Design review of a minibinder against an RNA polymerase sigma-70 factor

The target was an RNA polymerase sigma-70 factor (Sigma-E family) from Stackebrandtia albiflava.

Target sequence: MRAARGPAAPGHDPPTTAETTSTDVDTEFSRFAAANTMSLLRTAYLLTGDQQLAEDLVQESLARTYLSWRRLHHRGNAAAYTRKVMYHRQVSWWRRRKVAETLTDTMPTTPAPGRDLALELAIRQAVLRLHRAHRAVIVLRFFEDQTETEIAQTLGLSRSTVHHKLQRALKRLAELVPELRGELS

Starting binder, the first parent: MLTLKEILEAYKEGKISKEEAVKMILELLKKGKLSDEEAIAGFLKIIGLSEYAAELAEKAAKKQ

The two are predicted to dock like this:
């Protein structure tokens, strides 16, 4: 036993009640959200292609993360979990709604100038027109800089499946961007 | 002539502009040194890097 007896001081204002623990959870979650919101928004923009949809997706994903906070925070996995939730919620949302088809023309605005910028816009638009499974692997591989192994862990797929989806997605993108060959001619 | 990997590294390091990197990738494609899929992958990497660079610039502007 220690002679100091410091840890044996129960019964004074130590916040040991469950109500105090709930307040600590809210404070911890708010700090997590503040620290991660910009990174989450960038990921959500890559998935949705639209600022408002990205903001909504982040808010939904953070709400889900909050509900599981005690389990996630102790393990240090909250940021990775929130990204996984964003992916699954976006896919679920698309499955039941056709609103995304009206958003495929999200750029009725005047195209930007320059040959190089026009090709970049064409590629970004092609990514948004990929089937959702192909879009997810493209976004994670090239915009989140994940390896095929990391993507497999994120999506719950085998590495072999991720590899095949990436190859098919790249082939589909090449088909959707005739400007690639037009620049050569 | 740089390979695709060398072009992407030069762009990442700020040694060439985005416009220069795009032109170099298209030249490799024209010469048959890249498949269409490889060229698309190169462009996707450039786009992803340019978005990351914008993030770093914003963070630096928040000050030391």
């Amino acid at each position: 036993m220690r002679a100091a007896r410091g840890p044996a001081a129960p019964g004074h204002d130590p916040p040991t009640t469950a109500e105090t623990t709930s307040t600590d959870v809210d404070t911890e979650f708010s700090r997590f959200a503040a620290a991660n919101t910009m990174s989450l928004l960038r990921t959500a923009y890559l998935l949705t292609g639209d600022q408002q949809l990205a903001e909504d997706l982040v808010q939904e994903s953070l709400a889900r993360t909050y509900l599981s906070w005690r389990r996630l925070h102790h393990r240090g996995n909250a940021a990775a979990y929130t990204r996984k939730v964003m992916y699954h919620r976006q896919v679920s949302w698309w499955r039941r709604r056709k609103v995304a088809e009206t958003l495929t023309d999200t750029m009725p605005t005047t195209p930007a100038p320059g040959r190089d910028l026009a090709l970049e816009l064409a590629i970004r638009q092609a990514v948004l027109r990929l089937h959702r499974a192909h879009r997810a692997v493209i976004v994670l591989r090239f915009f989140e800089d994940q390896t095929e192994t990391e993507i497999a862990q994120t999506l719950g797929l085998s590495r072999s499946t991720v590899h095949h989806k990436l190859q098919r997605a790249l082939k589909r993108l090449a088909e959707l961007v005739p400007e690639l060959r037009g620049e050569l001619s | 002539m740089l390979t695709l990997k060398e072009i992407l590294e030069a762009y990442k390091e700020g040694k060439i502009s985005k416009e220069e990197a795009v032109k170099m990738i298209l030249e490799l494609l024209k010469k048959g040194k890249l498949s269409d899929e490889e060229a698309i992958a190169g462009f996707l990497k450039i786009i992803g890097l340019s978005e990351y660079a914008a993030e770093l610039a914003e963070k630096a502007a928040k000050k030391q």

All structures and outcomes here were computed predictions, not laboratory measurements.

The first variant was K30V/A39L. K30, in the binder's second helix, had rested on target L184, and A39, in its third, on target L180. Relative to the parent, the pair was predicted to make a far poorer binder. No reliable pose emerged. Leucine may have crowded a space suited to alanine, though its effect could not be separated from that of K30V.

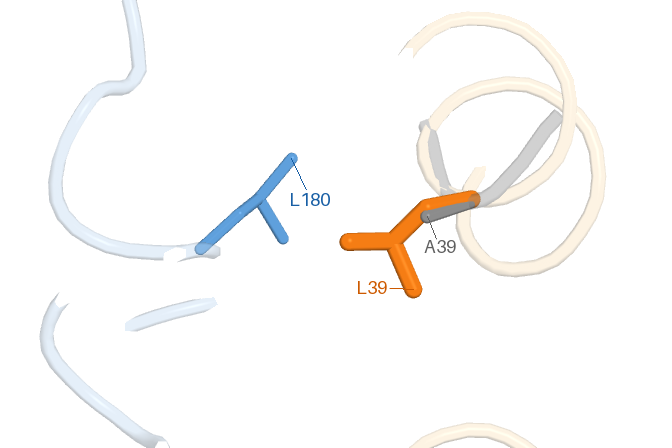
A39L beside target L180, with the old side chain gray, the new one orange and the target blue, as in all close-ups. Here and below, any dashes link polar atoms that lie close in one sampled model; the text goes by what most predictions agree on, which may be fewer bonds.

L44Y/E55Q changed two positions in the third helix. L44 had nestled among target I123, I138, F142 and F143, while E55 lay against target R42. In the presence of these substitutions, predicted binding appeared greatly diminished. The model could not place the binder with confidence. A bulky, hydroxyl-bearing ring plausibly fitted the hydrophobic pocket badly, although the variant also removed an acid near an arginine.

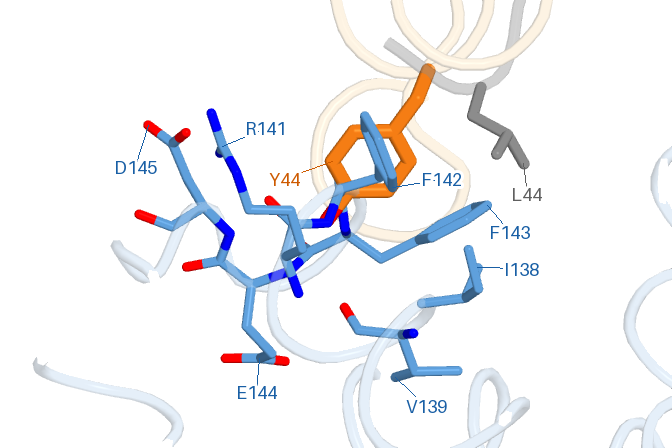
L44Y overlaid on the parent's pose, near target I138, F142 and F143.

K30L/F43L/L44I/E51R revisited K30 and L44 and also replaced F43, which had packed against target L119, I123 and L180, and E51, which had touched target F143 and formed a salt bridge with target R124. With this set, modelled binding got much worse. Again there was no dependable pose. Reshaping neighboring hydrophobic residues and bringing a positive charge toward R124 could each have contributed.

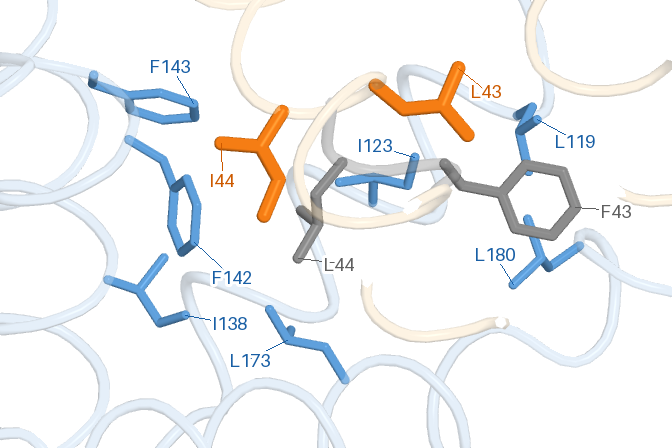
L44I and F43L among target L119, I123, I138, F142 and F143.

F43H/E51V altered the same phenylalanine on target L119, I123 and L180 and the same glutamate paired with target R124. This variant's predicted engagement with the target remained about steady, and the parent was kept. H43 retained L119 and I123 but lost L180, V51 only grazed target R42 and R124, and binder L26 left target E183. Histidine's flat ring apparently stood in for phenylalanine, and the salt bridge seemed dispensable here.

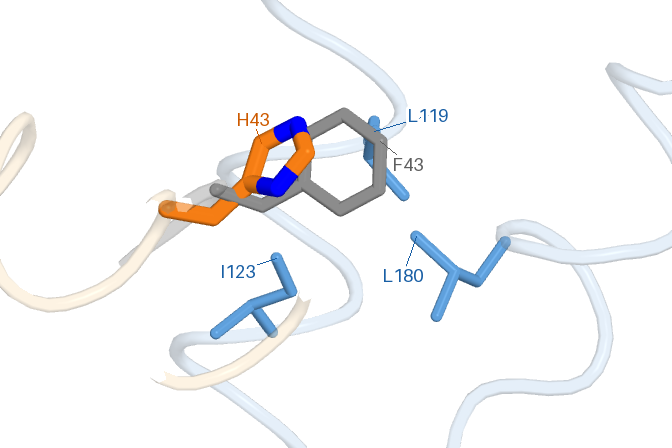
F43H with target L119, I123 and L180.

V22T/Y52R replaced V22, which had leaned on target D116 from the second helix, and Y52, a third-helix residue with no consistent target contact. The pair strengthened predicted binding and was carried forward as the new parent. T22 only brushed D116 and R52 made no lasting contact, so the contacts did not explain the gain.

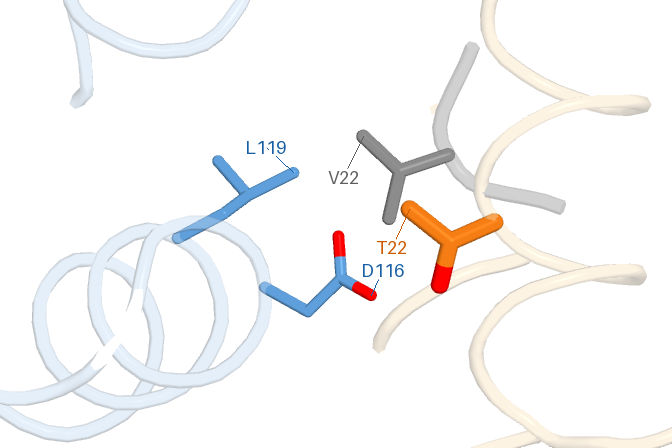
V22T beside target D116 and L119.

I40V/K45F/G48P/E51D lay entirely in the third helix. I40 had been enclosed by target I123, L173, A174, V177 and L180, and K45 had paired with target D145 near the like-charged R141. G48 had skimmed target F142, and E51 had bridged to target R124. Relative to the parent, this was expected to be a far weaker binder. No trustworthy pose was found. Proline may have disrupted the helix and valine underfilled the pocket, but neither was tested alone.

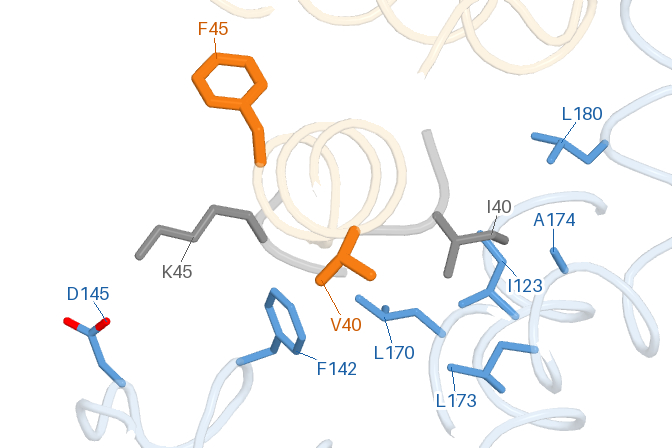
I40V and K45F overlaid on the parent's pose, near target I123, F142, D145 and L173.

L29I/I40L/L44A/K59R changed both I40 and L44, the residues set in the hydrophobic surface around target I123. It also replaced L29, which had lain on target L180 and R181, and K59, which had hydrogen-bonded to target N36. With these substitutions present, computed binding appeared sharply reduced. The binder's placement was uncertain. Alanine at 44 would have left much of leucine's space empty, a plausible cause among several.

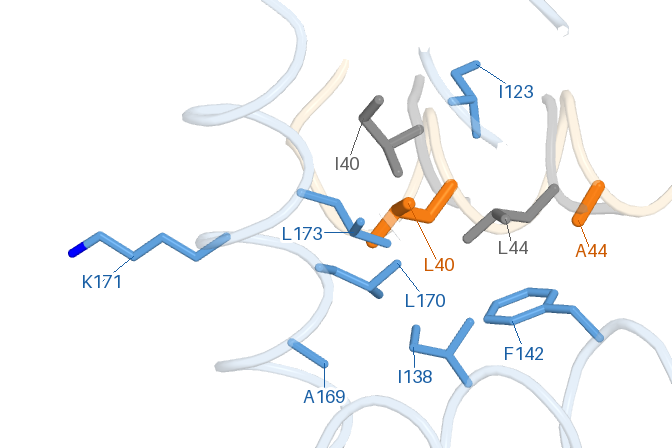
I40L and L44A overlaid on the parent's pose, near target I123, I138, F142 and L173.

S17T/T22I changed S17, a loop residue without regular target contact, and T22, which had lightly touched target D116. Here predicted binding stayed roughly where it was, and the parent stood. T17 remained uninvolved, I22 packed against target L117, and binder E19 no longer sat close to the like-charged D116. This edge of the interface seemed to accept either a polar or a hydrophobic side chain.

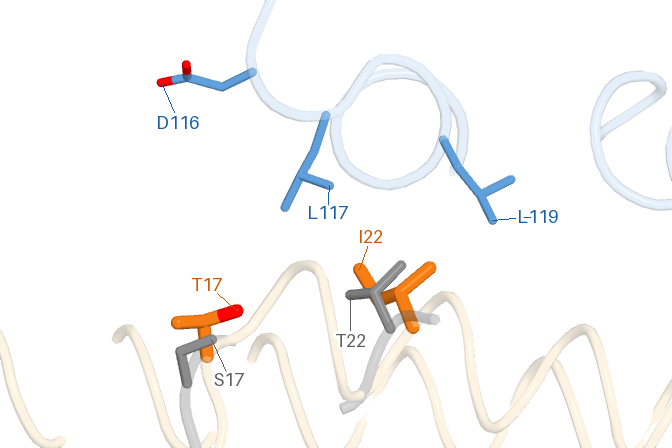
T22I and S17T, with target D116, L117 and L119.

In L29R/D36N/A39G/K62R, the binder's L29, D36 and A39 had all touched target L180. L29 had also met target R181, D36 had formed a salt bridge with it, and K62 had grazed target A34. The variant's modelled engagement faded. R29 hydrogen-bonded to the L180 backbone, binder N36 touched R181 without a salt bridge, G39 scarcely reached L180, and R62 lay on target A35. Binder R52 gained a salt bridge with target D145, but I40 lost target A174 and V177, and E51 stopped packing on target R124. The new polar contacts probably did not compensate for looser hydrophobic packing.

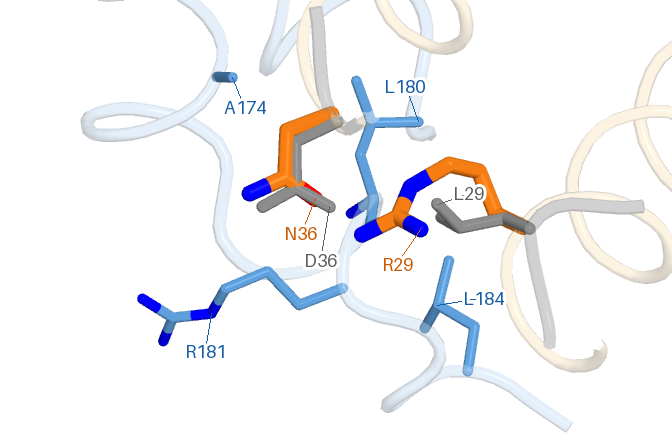
D36N and L29R near target L180, R181 and L184.

L49I/E51D/E55D/K59R ran along the latter part of the third helix. L49 had made no stable target contact, E51 had met target R124 and F143, E55 had hydrogen-bonded to target S39, and K59 to target N36. Together the substitutions strengthened predicted binding, and this variant became the parent. I49 stayed clear of the target, D51 kept the R124 salt bridge, and D55 touched S39 and paired with target R42. R59 sat near target R83, a like charge. Binder K45 traded its salt bridge with target D145 for packing on target F142, whose backbone accepted a hydrogen bond from binder R52. The shorter acids may have suited the target's arginines, though no single substitution could be credited.

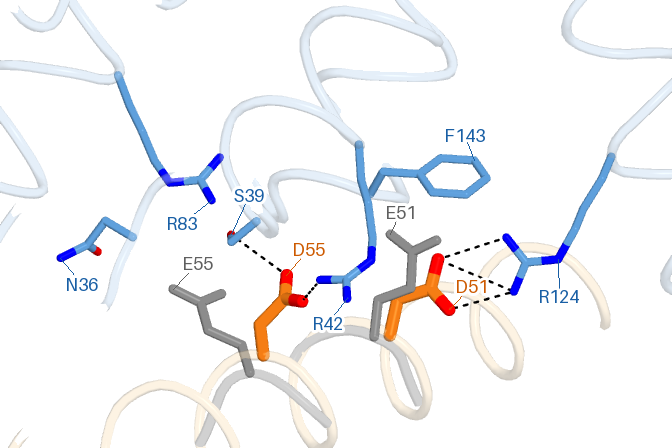
E55D and E51D with target S39, R42, R124 and F143.

L26F/I40S replaced L26, which had only just reached target L119 and L180, and I40, seated between target I123, L173, A174, V177 and L180. Relative to the parent, the result was a much poorer binder in the prediction. The pose shifted, neither new residue held a target contact, and binder D36 lost target L180 and R181. A small polar serine likely could not anchor the helix in that pocket, although the larger F26 may also have interfered.

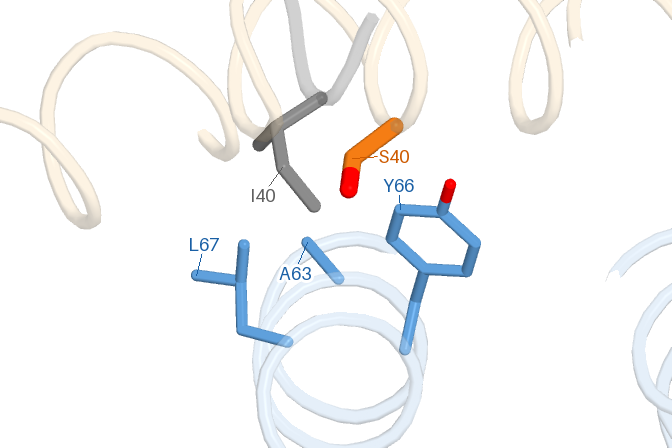
I40S with the parent binder superposed, shown with target A63, Y66 and L67.

D36F/R59K replaced D36, which had packed on target L180 and paired with target R181, and reverted R59, which had been near target R83. In their presence, predicted binding appeared essentially unaffected, so the parent was retained. F36 spread over target L180, R181 and L184, K59 regained the hydrogen bond to target N36, and binder L29 lost R181. Added packing may have offset the missing salt bridge.

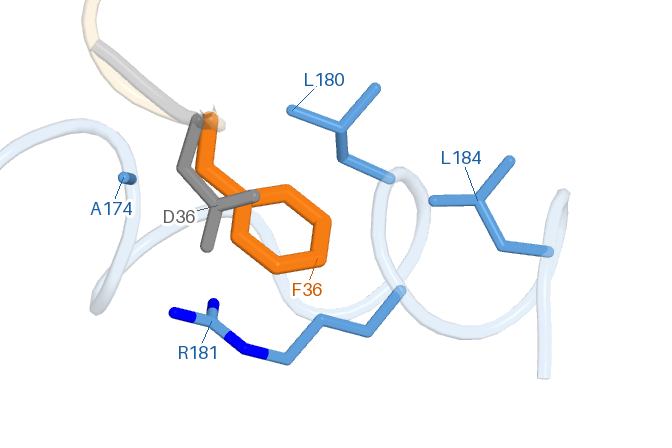
D36F beside target L180, R181 and L184.

F43D/I47K introduced charges where F43 had covered target L119, I123 and L180, and I47 had touched target E120, I123 and F143. With this pair, computed binding got far worse. D43 kept only I123, while K47 retained the old neighbors and added target R124. Binder I40 and L44 both lost I123, and D36 lost L180. Charges on this largely nonpolar surface were probably costly to bury and loosened the surrounding packing.

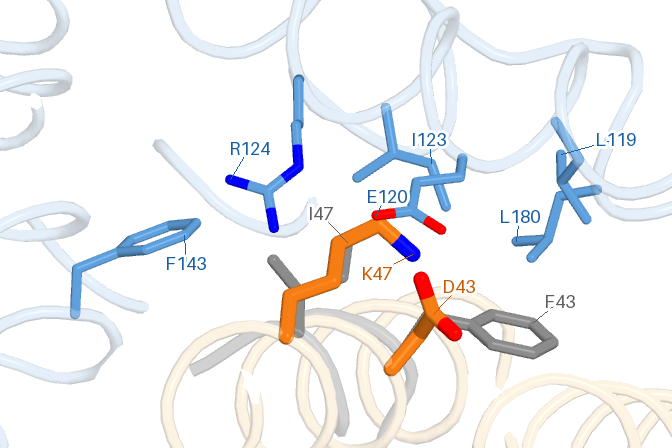
I47K and F43D near target L119, E120, I123, R124 and F143.

I40L/A41V/F43N/D55Y changed I40 and F43, both of which had touched target I123 and L180, along with A41, on target F142 and L170, and D55, paired with target R42. Predicted engagement with the target weakened. L40 gained L170 but lost target V177, V41 kept alanine's partners, and N43 held only I123. Y55 hydrogen-bonded to target N36, and neither it nor binder E58 kept a salt bridge to R42. Binder L44 reached target L173, while D36 lost L180 and E37 lost L170. Losing the ring at 43 and the pairing with R42 may both have mattered.

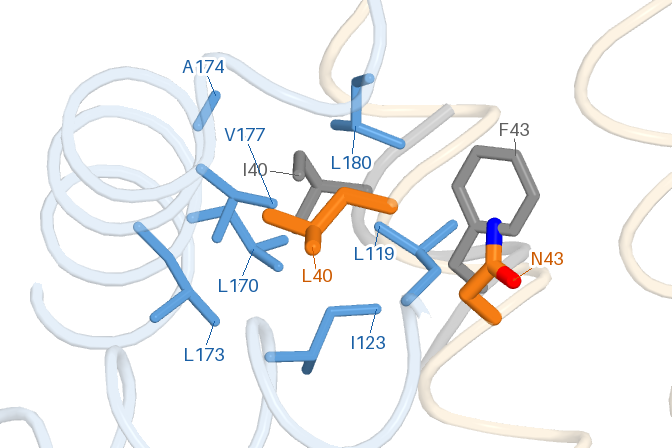
I40L and F43N among target L119, I123, L170, L173 and L180.

I40Y/D51E enlarged I40 in its pocket beside target L173 and V177, and lengthened D51, the partner of target R124. The pair greatly weakened predicted binding. Y40 kept isoleucine's neighbors and hydrogen-bonded to the V177 backbone, E51 kept the salt bridge and packed on R124 and target F143, and binder D36 lost target L180. These contacts did little to explain so large a drop. Since earlier parents had carried E51, an oversized tyrosine was the likelier cause.

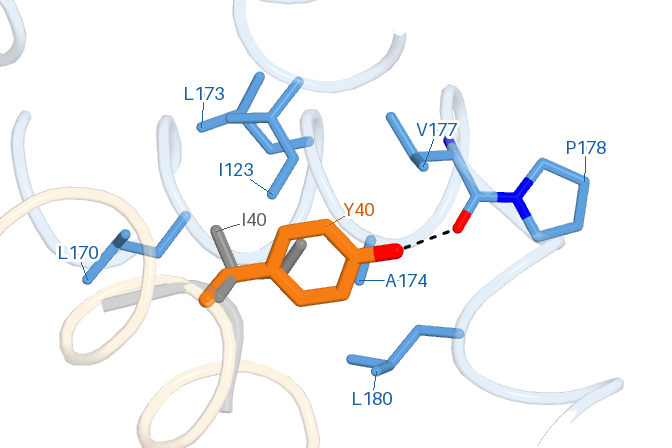
I40Y among target I123, L173, A174, V177 and L180.

The best design overall was the last parent, V22T/L49I/E51D/Y52R/E55D/K59R. It had a confidently modelled interface and was predicted to bind better than the start.

Final sequence: MLTLKEILEAYKEGKISKEEATKMILELLKKGKLSDEEAIAGFLKIIGISDRAADLAERAAKKQ

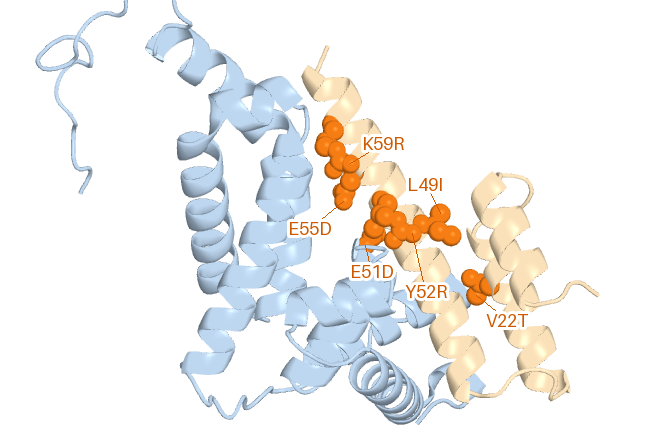
The final complex, with the target pale blue, the binder pale orange and side chains that differ from the start as orange spheres.

The predictions favored a hydrophobic face on the binder's third helix, with I40 between target I123, L173, A174, V177 and L180, and L44 against target I123, I138, F142 and F143. Every variant that changed either fared worse, though always alongside other substitutions. Binder position 43 appeared to want a ring, phenylalanine or histidine, over target L119 and I123, supported by a nonpolar I47 and small alanines at 39 and 41. Around this core, the favored design placed binder acids against target arginines: D36 at R181, D51 at R124, and D55 and E58 at R42. Binder positions 22, 36, 51 and 59 tolerated some variety. The predictions argued against charges or small polar groups in the core, against shrinking or enlarging I40 and L44, and, more tentatively, against proline within the third helix.